# Reading an antibody interface on a zeta toxin family protein

The target is a zeta toxin family protein from Bacillus atrophaeus; the sequence shown may be only one domain of it.

Target sequence: MPKYYTGFKIKSKGYFVTLIIVDVPIEIAKERNKVRYMKTGRMVPESILMKTHQAIPSSYLALKDYVDEYYLYDTRNGKPVLIAEKNQENGEIIHESELLEEFLKKMN

Starting antibody Fv, VH and VL, each chain numbered sequentially from its own first residue: VH: QVQLKESGPGLVAPSQSLSITCTVSGFSLTTSLVNWVRQPPEKGLEWLGMISSNGKLKYNSALKSRLSITKDNSKSQVFLKMNSLQTDDTARYYCAMDDPSYKGTYWGQGTLVTVSA VL: NIMMTQSPSSLAVSAGEKVTMSCKSSQSLYKEMADRIYLAWYQQKPGQSPKLLIYWASNRASGVPDRFTGSGSGTDFTLTINSVQTEDLAVYYCHQFYSSRTFGGGTKLEIK

Structure prediction before any mutation:
């Protein structure tokens, strides 16, 4: 099962920009960071992990209106679940409102 | 409570233009997409076009040259203009809002427009 | 443009019978990035505006009785009414919103 980490992926094809946001709940990210340390001796300091997770929702809010498309995924269970999207045919669609609220709460 | 209401001319002469206003309440045009759809008497539904929350437009390609959709967010109104009407443009014209989660769609009652000499 | 073909164009059944109607699209309505099928079903009773019945091919809209079931994938879709009621007299339209928007021609359901 592939593991996902919270982050952004920006794809551009000429003047068309697609933003892909992948979220992992902070408690799962902490556990995965701990497992990595046990296997490799490398870990991300928890303060950096927290800053990264807190910055992602504010970056999503700042960027979503400027890109042509976006896809926001939750990956807590290994398979991506689409939380929200913006596409050229339908505009913005919220597929999972509770997951979106949970994602946005990370800013604070 | 979400509501949409169309207001149009009723009767239009051939070759003239149609203007219909959709007045909405219970939601904001800055967060929702509005469609225009028509239905000729005893016939099926035909999508005309849409205006997104940020003002992006799409039109039925067969009718695009005759259609114009605009809105006024502060007045909660969406406008349809259709040029060069012919008798086969006689139909009931609806505006409809797609809920942002696509778990609901809200329609107006429609307004009948008859194109007759 | 995505063409939507509905069949039959009309049918009549007795109350309590099972009804199945078909909708076919000229191309797939499945979007891999969303893992969603961009198909809806609308019900239009005589003299009324259309009402959303099914969204994302198989999800019942709020207030829709569980006798209504949407199914299908790819290009072939089905609306089923397991035990038709007299109030189900309507025209049923499939609707794609994958690319632009298109309604099918409708299936008229009459109750004998």
């Amino acid at each position: 099962m592939p593991k996902y980490y919270t982050g952004f992926k920006i794809k551009s094809k000429g003047y068309f920009v697609t933003l892909i946001i992948v979220d992992v709940p902070i408690e799962i990210a902490k556990e995965r960071n701990k497992v990595r340390y046990m296997k490799t001796g490398r870990m991300v300091p928890e303060s950096i992990l927290m800053k990264t997770h807190q910055a992602i929702p504010s970056s999503y809010l700042a960027l979503k209106d400027y890109v042509d498309e976006y896809y926001l995924y939750d990956t807590r269970n290994g398979k991506p679940v689409l939380i929200a999207e913006k596409n050229q045919e339908n505009g913005e669609i919220i597929h999972e409102s509770e997951l979106l609220e949970e994602f946005l709460k990370k800013m604070n | 409570q979400v509501q949409l209401k169309e207001s149009g001319p009723g009767l239009v002469a051939p070759s003239q233009s149609l203007s219909i206003t959709c007045t909405v309440s219970g939601f904001s045009l800055t967060t929702s997409l509005v469609n225009w759809v028509r239905q000729p008497p005893e016939k099926g539904l035909e999508w005309l076009g849409m205006i997104s929350s940020n003002g992006k437009l799409k039109y039925n390609s067969a009718l695009k040259s005759r259609l114009s959709i605009t809105k006024d967010n502060s007045k909660s109104q969406v406008f349809l203009k259709m040029n060069s009407l012919q008798t086969d443009d006689t139909a009931r014209y609806y505006c409809a809002m797609d809920d942002p989660s696509y778990k609901g769609t809200y329609w107006g009652q429609g307004t009948l427009v008859t194109v007759s000499a | 443009n995505i063409m939507m073909t509905q069949s039959p164009s009309s049918l009549a059944v007795s109350a309590g019978e099972k009804v199945t109607m078909s909708c076919k699209s000229s191309q797939s309505l499945y979007k891999e990035m969303a893992d969603r099928i961009y198909l809806a079903w609308y019900q239009q009773k005589p003299g009324q505006s259309p009402k959303l019945l099914i969204y994302w091919a198989s999800n019942r809209a709020s207030g829709v009785p569980d006798r209504f079931t949407g199914s299908g994938s790819g290009t072939d879709f089905t609306l089923t009414i397991n035990s038709v009621q007299t109030e189900d007299l309507a025209v049923y339209y499939c609707h794609q919103f994958y690319s632009s928007r298109t309604f099918g021609g409708g299936t008229k359901l009459e109750i004998k």

Every structure and every outcome below is computed by a model, and none has been tested at the bench.

## CDR-H2, CDR-H3 and the middle of CDR-L1

Round 1. What happens when VH K56L + VL A34L places a greasy side chain in CDR-H2 and a bulkier one in CDR-L1?

Prediction: the pair is far inferior by the score, so the starting design remains the incumbent. VH Lys56 hydrogen-bonds to target Gln88, while VL Ala34 only grazes target Leu82 and Glu85. Neither new side chain is placed with confidence. One inference is that Leu is too large for position 34, but the round cannot separate the two replacements.

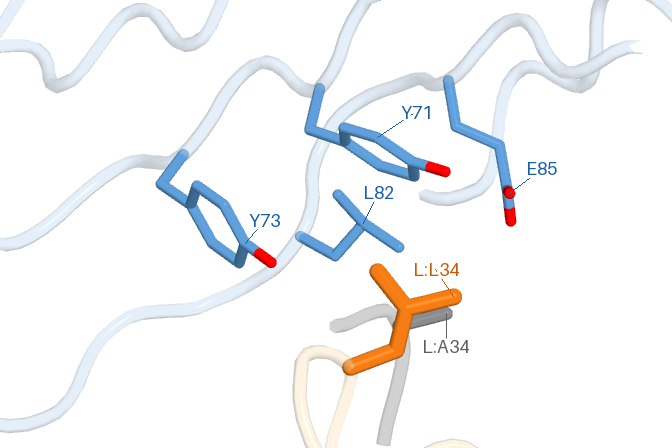
In this close-up of VL A34L, the old side chain is gray, the new one orange, and target Tyr71, Tyr73, Leu82 and Glu85 are blue. In every panel, a dashed line is a polar contact in that particular model; the text counts only contacts that most of the models share.

Round 2. Can CDR-H3 give up an aromatic ring and gain a branched aliphatic, through VH S101I + VH Y102T?

Prediction: the double replacement scores level with the incumbent, which stays in place. Tyr102 packs against target Asn90 and Ile93; Thr102 has no lasting contact. Ile101 touches target Ile94 as lightly as Ser101 does. Elsewhere, VH Lys56 gains a salt bridge with target Asp68 and VH Lys103 hydrogen-bonds to the backbone of target Asn90 and Glu92, while VL Lys31 loses its salt bridge with target Glu85. Perhaps these new polar contacts offset the lost packing.

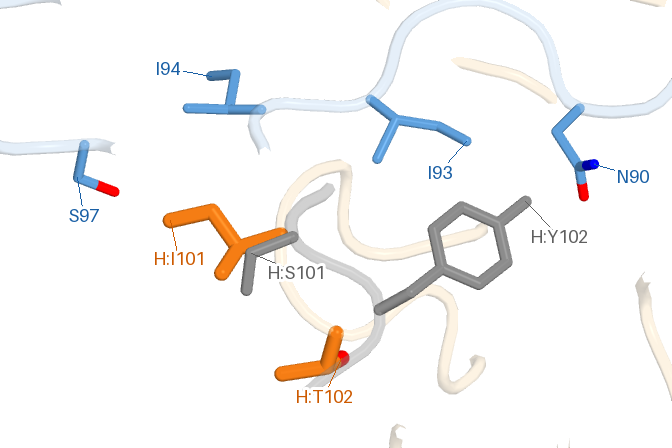
Close-up of VH Y102T and S101I with target Asn90, Ile93, Ile94 and Ser97.

Round 3. Does the complex tolerate VH K58T + VL A34V, which removes a positive charge from CDR-H2 and adds modest bulk in CDR-L1?

Prediction: this pair is predicted to impair binding, and the incumbent is kept. VH Lys58 forms a salt bridge with target Glu89, and uncharged Thr cannot. That loss probably contributes, although the new contacts are too uncertain to read and Val34 changes at the same time.

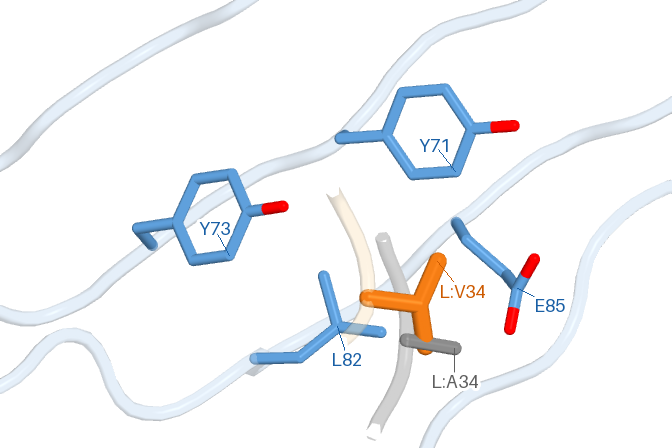
Close-up of VL A34V with target Tyr71, Tyr73, Leu82 and Glu85.

## The CDR-L3 tip, with CDR-H2 and CDR-L1

Round 4. What do two larger side chains do at the tip of CDR-L3, in VL S99Y + VL S100H?

Prediction: essentially no change, so the incumbent stands. Ser99 only brushes target Glu89, whereas Tyr99 packs against it. Position 100 bonds to Glu89 through its own backbone, and that bond survives the switch to His. The salt bridge from VL Lys31 to target Glu85 disappears, which may cancel the added packing.

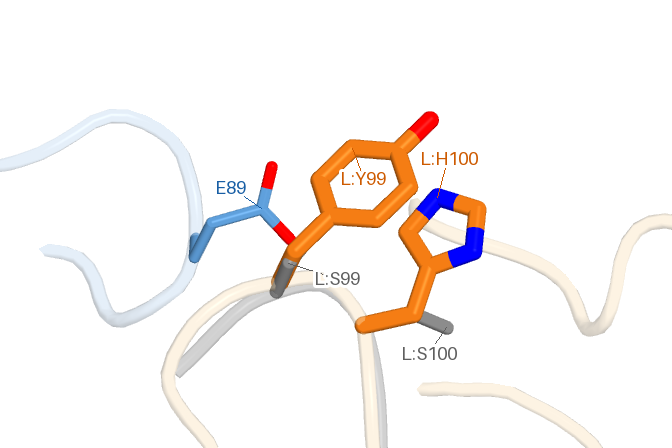
Close-up of VL S100H and S99Y beside target Glu89.

Round 5. Is one positive charge as good as another in CDR-H2, when VH K56R comes with VL Y98T in CDR-L3?

Prediction: there is a clear predicted loss, and the incumbent remains. Lys56 hydrogen-bonds to target Gln88, while VL Tyr98 lightly touches target Glu89. Neither Arg56 nor Thr98 settles into a dependable position. Arg preserves the charge, so charge alone does not account for the result, and the contacts offer no better explanation.

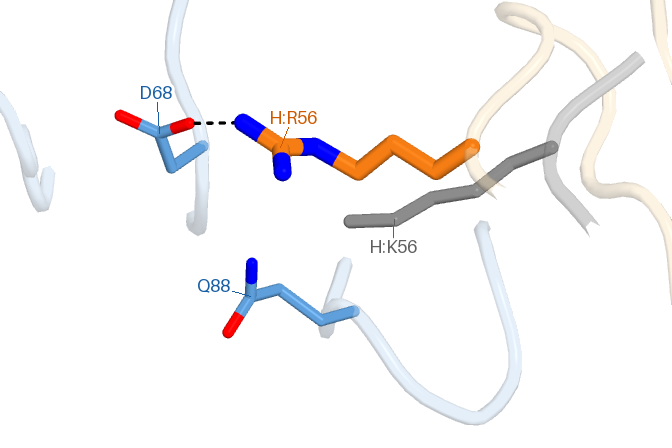
Close-up of VH K56R with target Asp68 and Gln88.

Round 6. How does the light chain respond to VL K31H + VL S99E, one replacement in CDR-L1 and one in CDR-L3?

Prediction: the variant scores below the incumbent, which is retained. Lys31 makes a hydrogen bond to target Tyr71 and a salt bridge with target Glu85; Ser99 makes slight contact with target Glu89. The model cannot fix the new contacts. A likely factor is repulsion, since Glu99 brings a negative charge near the negative Glu89, but the share due to His31 is unknown.

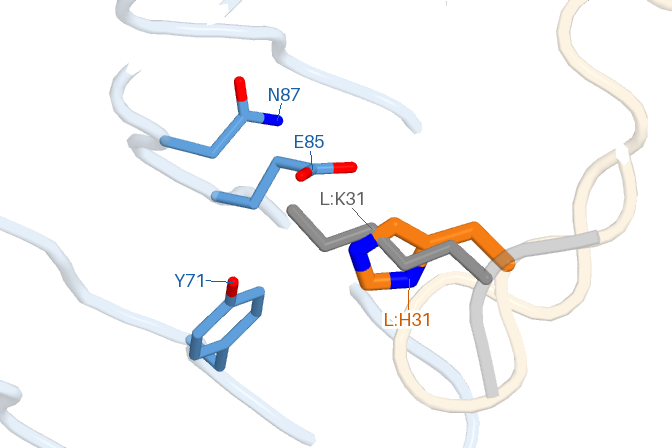
Close-up of VL K31H with target Tyr71, Glu85 and Asn87.

## CDR-L1 and its neighbors

Round 7. Can CDR-L1 become more hydrophobic through VL A34V + VL R36I?

Prediction: the pair is predicted to destabilize the complex strongly, leaving the incumbent unchanged. Arg36 both hydrogen-bonds to and packs against target His95. Ile cannot supply that hydrogen bond, which is a plausible part of the cost. Val34 may add to it, and no reliable new contacts are available to divide the blame.

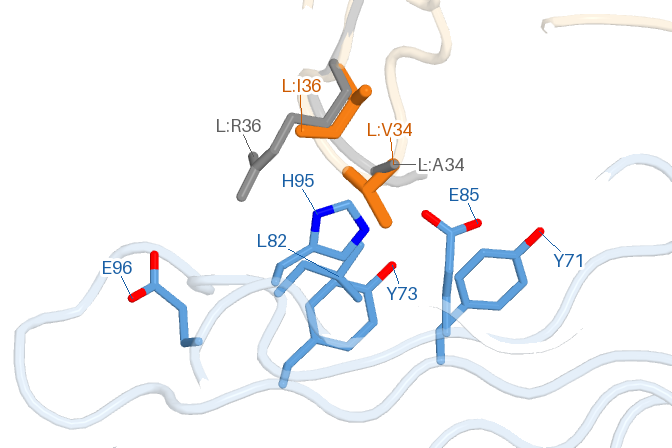
VL A34V and R36I, laid onto the earlier design's pose, with target Tyr71, Tyr73, Leu82, Glu85, His95 and Glu96.

Round 8. What follows from VL D35H + VL S100N, in CDR-L1 and CDR-L3?

Prediction: it is inferior by the score, and the incumbent holds. Asp35 has no steady contact with the target to lose. Ser100 has its backbone hydrogen bond to target Glu89, but whether Asn100 keeps it is unclear. The contacts leave this result unexplained.

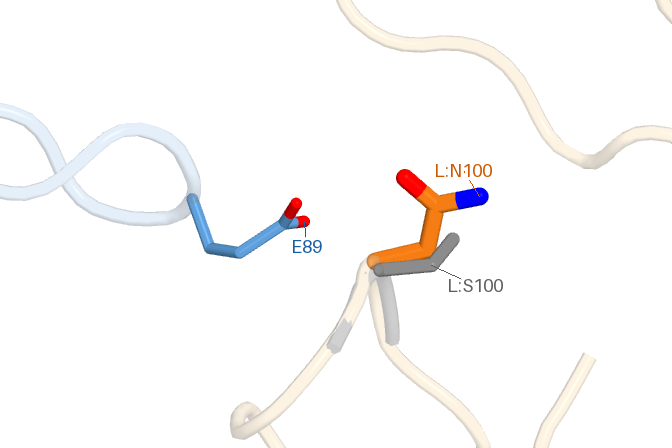
Close-up of VL S100N beside target Glu89.

## CDR-H3 and CDR-H1

Round 9. Can a positive charge in CDR-H3 make up for a missing aromatic, in VH P100R + VH Y102S?

Prediction: the score is about even, so the incumbent is not replaced. Arg100 forms a salt bridge with target Glu92 and packs on target Ile94, while keeping the backbone-to-backbone hydrogen bond that Pro100 makes with Ile94. Ser102, in contrast, merely skims Ile93, where Tyr102 packs on both Asn90 and Ile93. VL Lys31 also loses its salt bridge with target Glu85. The gains and losses plausibly balance.

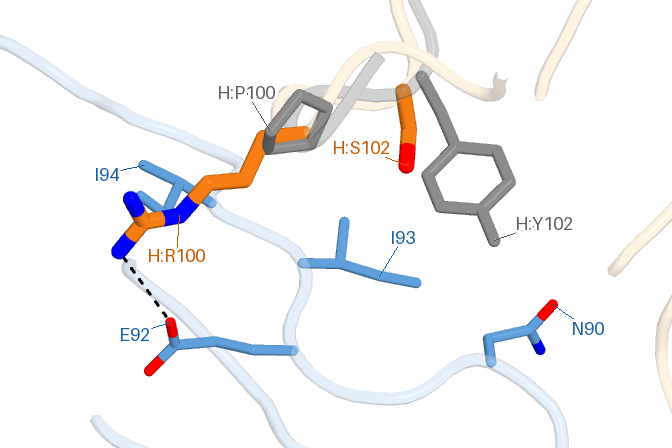
Close-up of VH P100R and Y102S with target Asn90, Glu92, Ile93 and Ile94.

Round 10. What if CDR-H1 takes on an aromatic while CDR-L3 loses a charge, through VH L33Y + VL R101L?

Prediction: a large predicted loss, with the incumbent carried forward. VH Leu33 packs against target Asn90. VL Arg101 hydrogen-bonds to Asn90 and to the backbone of target Glu89. The replacements have no trustworthy modelled contacts, so the round shows neither which one is responsible nor why.

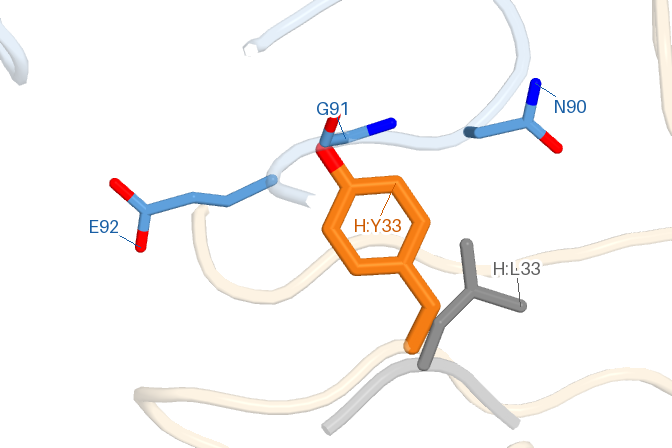
VH L33Y, laid onto the earlier design's pose, with target Asn90, Gly91 and Glu92.

## CDR-L3 and the CDR-H2 face

Round 11. How does CDR-L3 fare when VL Y98A + VL S99R trims one side chain and extends the next?

Prediction: the variant scores above the incumbent and becomes the new one. The listed contacts hardly show why: positions 98 and 99 each touch target Glu89 only lightly, before and after, and VL Lys31 loses its salt bridge with target Glu85. Positive Arg99 near negative Glu89 may help through general charge attraction, but Ala98 arrives with it.

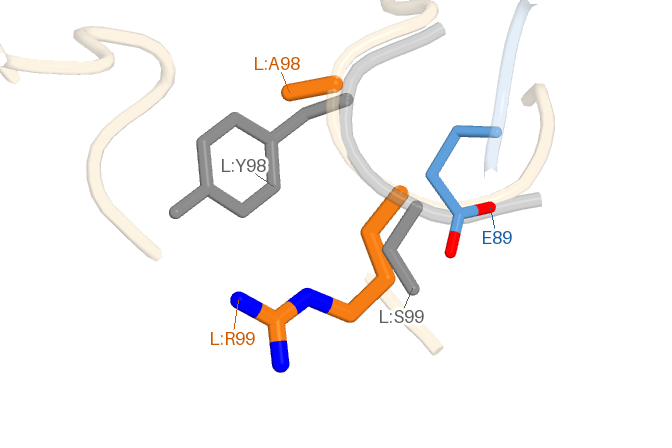
Close-up of VL Y98A and S99R beside target Glu89.

Round 12. Does an aromatic suit CDR-H2, in VH K56F + VH D98S + VL R101N, which also alters CDR-H3 and CDR-L3?

Prediction: the trio is predicted to stabilize the complex, and it takes over as the incumbent. Lys56 has a single hydrogen bond to target Gln88; Phe56 packs across Gln88, Glu89, Asn90 and Gly91. That broader aromatic contact is the likeliest contributor, though not an isolated one. VH position 98 has no steady contact in either form. VL Arg101 is by now only a glancing neighbor of Glu89 and Asn90, and Asn101 has no steady contact. VH Pro100 also gains packing on target Ile94.

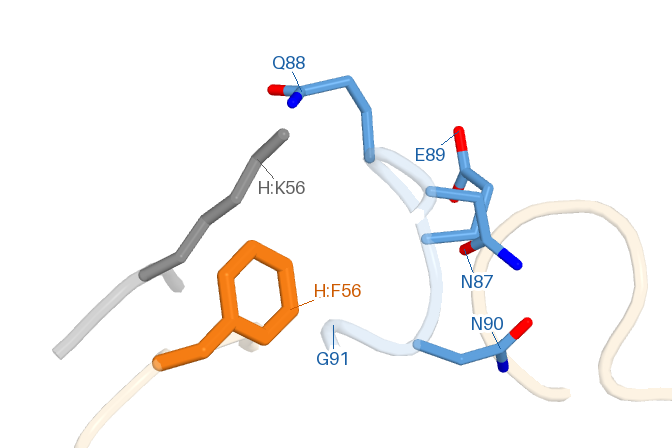
Close-up of VH K56F with target Asn87, Gln88, Glu89, Asn90 and Gly91.

## CDR-H3 and the light-chain core

Round 13. Can CDR-H3 lose a side chain while CDR-L1 gains bulk, in VH S101G + VL A34V?

Prediction: this version scores far below the incumbent, which stays. Gly101 gains a backbone-to-backbone hydrogen bond with target Ile94, but VH Pro100 loses its own. Val34 packs on target Leu82, and VH Met50 packs on target Asn90, yet VL Trp56 gives up its packing on target Ile93. The rearranged contacts may cost more than they return, and the two replacements remain entangled.

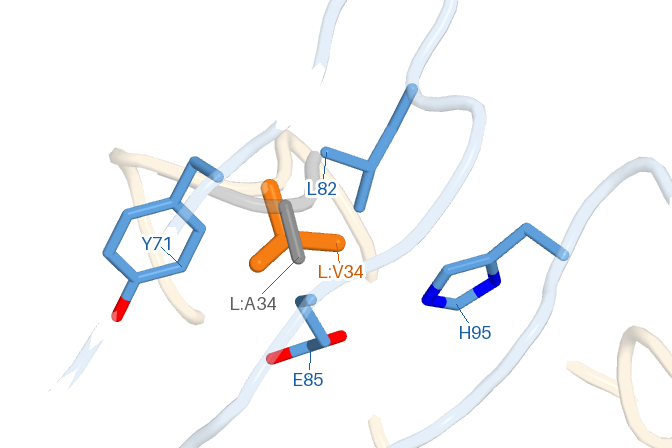
Close-up of VL A34V with target Tyr71, Leu82, Glu85 and His95.

Round 14. Can Lys stand in for an aromatic in CDR-L1, with VL Y38K + VL S100G?

Prediction: the pair is predicted to destabilize the complex by a wide margin, so the incumbent is kept. Tyr38 hydrogen-bonds to target Glu85, and Ser100 bonds to target Glu89 through its backbone. Neither replacement has a dependable contact. Lys has a charge opposite to that of Glu85, so losing the aromatic ring may matter more, but Gly100 clouds the comparison.

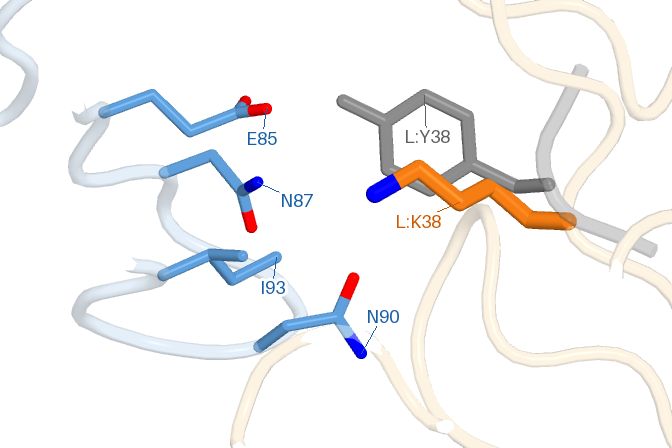
Close-up of VL Y38K with target Glu85, Asn87, Asn90 and Ile93.

Round 15. What does a larger polar side chain do in CDR-H3, when VH S101N is joined by VL A57G in CDR-L2?

Prediction: the new version is superior by the score and becomes the incumbent. Ser101 lightly touches target Ile93, Ile94 and His95, whereas Asn101 packs on His95. Its greater size probably helps. VL position 57 lacks steady target contact before and after, so any effect of Gly57 cannot be read from the interface.

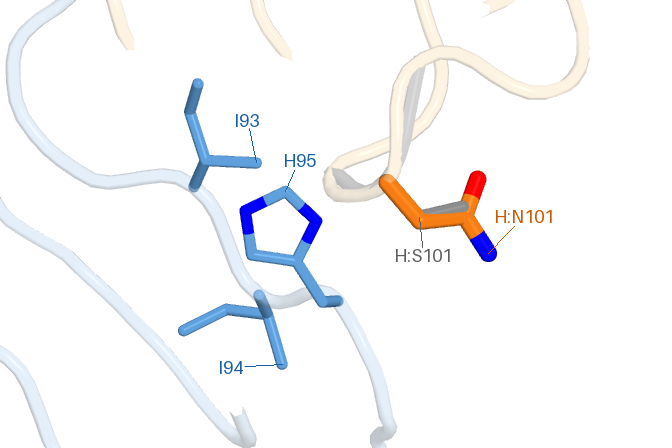
Close-up of VH S101N with target Ile93, Ile94 and His95.

Round 16. How much does the light chain depend on its aromatics, as tested by VL Y38A + VL F97L in CDR-L1 and CDR-L3?

Prediction: binding is predicted to be greatly impaired, and the incumbent is unchanged. Ala38 loses the hydrogen bond to target Glu85, and Leu97 only grazes target Asn90, where Phe97 makes a backbone hydrogen bond. The whole pose shifts. VH Met50, Ser53 and Asn54 pick up contacts with Asn90 or Glu92, but VH Pro100, VH Tyr102 and VL Arg36 lose theirs with Ile94, Ile93 and His95. Losing two aromatics is a plausible cause, with their shares unresolved.

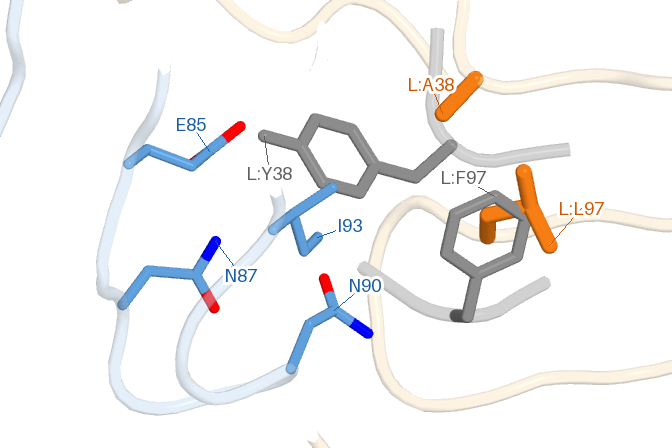
Close-up of VL Y38A and F97L with target Glu85, Asn87, Asn90 and Ile93.

The overall best is the Round 15 design, predicted to be far better than the start, with moderate confidence in its interface. It carries VH K56F + D98S + S101N and VL A57G + Y98A + S99R + R101N.

Final design: VH: QVQLKESGPGLVAPSQSLSITCTVSGFSLTTSLVNWVRQPPEKGLEWLGMISSNGFLKYNSALKSRLSITKDNSKSQVFLKMNSLQTDDTARYYCAMSDPNYKGTYWGQGTLVTVSA VL: NIMMTQSPSSLAVSAGEKVTMSCKSSQSLYKEMADRIYLAWYQQKPGQSPKLLIYWGSNRASGVPDRFTGSGSGTDFTLTINSVQTEDLAVYYCHQFARSNTFGGGTKLEIK

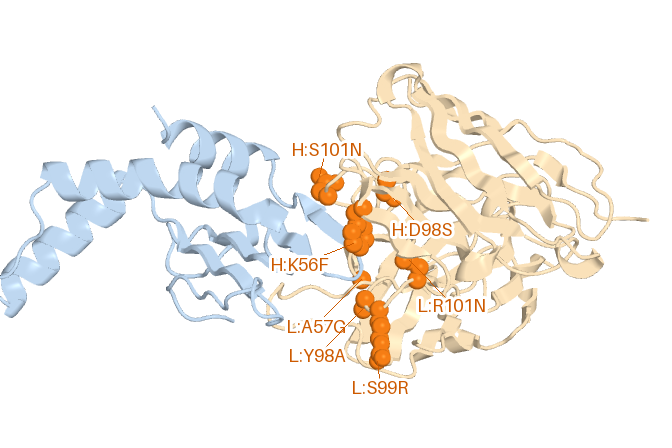
The whole final complex has the target in pale blue, the binder in pale orange, and side chains that differ from the start as orange spheres.

## What this target wants from a binder

At VH position 56, the predictions favor a broad aromatic over target residues 88 to 91; Leu and Arg both appear in losing pairs. At VH 58, they favor a positive charge facing Glu89. In CDR-H3, Pro100 supplies a backbone bond to Ile94, and Asn101 packs on His95. Position 102 looks forgiving, since Thr and Ser each come out about even alongside another replacement.

On VL, Tyr38 facing Glu85 and Arg36 against His95 seem worth keeping, as does Phe97. Small Ala is favored at 34, where Leu and Val appear only in losing pairs. Met33 and Trp56, never replaced here, pack on hydrophobic target residues and His95. At 99, Arg is in a winning pair and Glu in a losing one, which fits the negative charge of Glu89. Position 100 bonds through its backbone, yet His is tolerated while Asn and Gly fall in losing pairs, so caution is sensible there. The Lys31 salt bridge seems dispensable, because variants lacking it hold level or improve.

The predictions therefore advise against added bulk at VL 34, negative charge near Glu89, and loss of the VL aromatics. Since every round combines replacements, each lesson is a lead to test singly.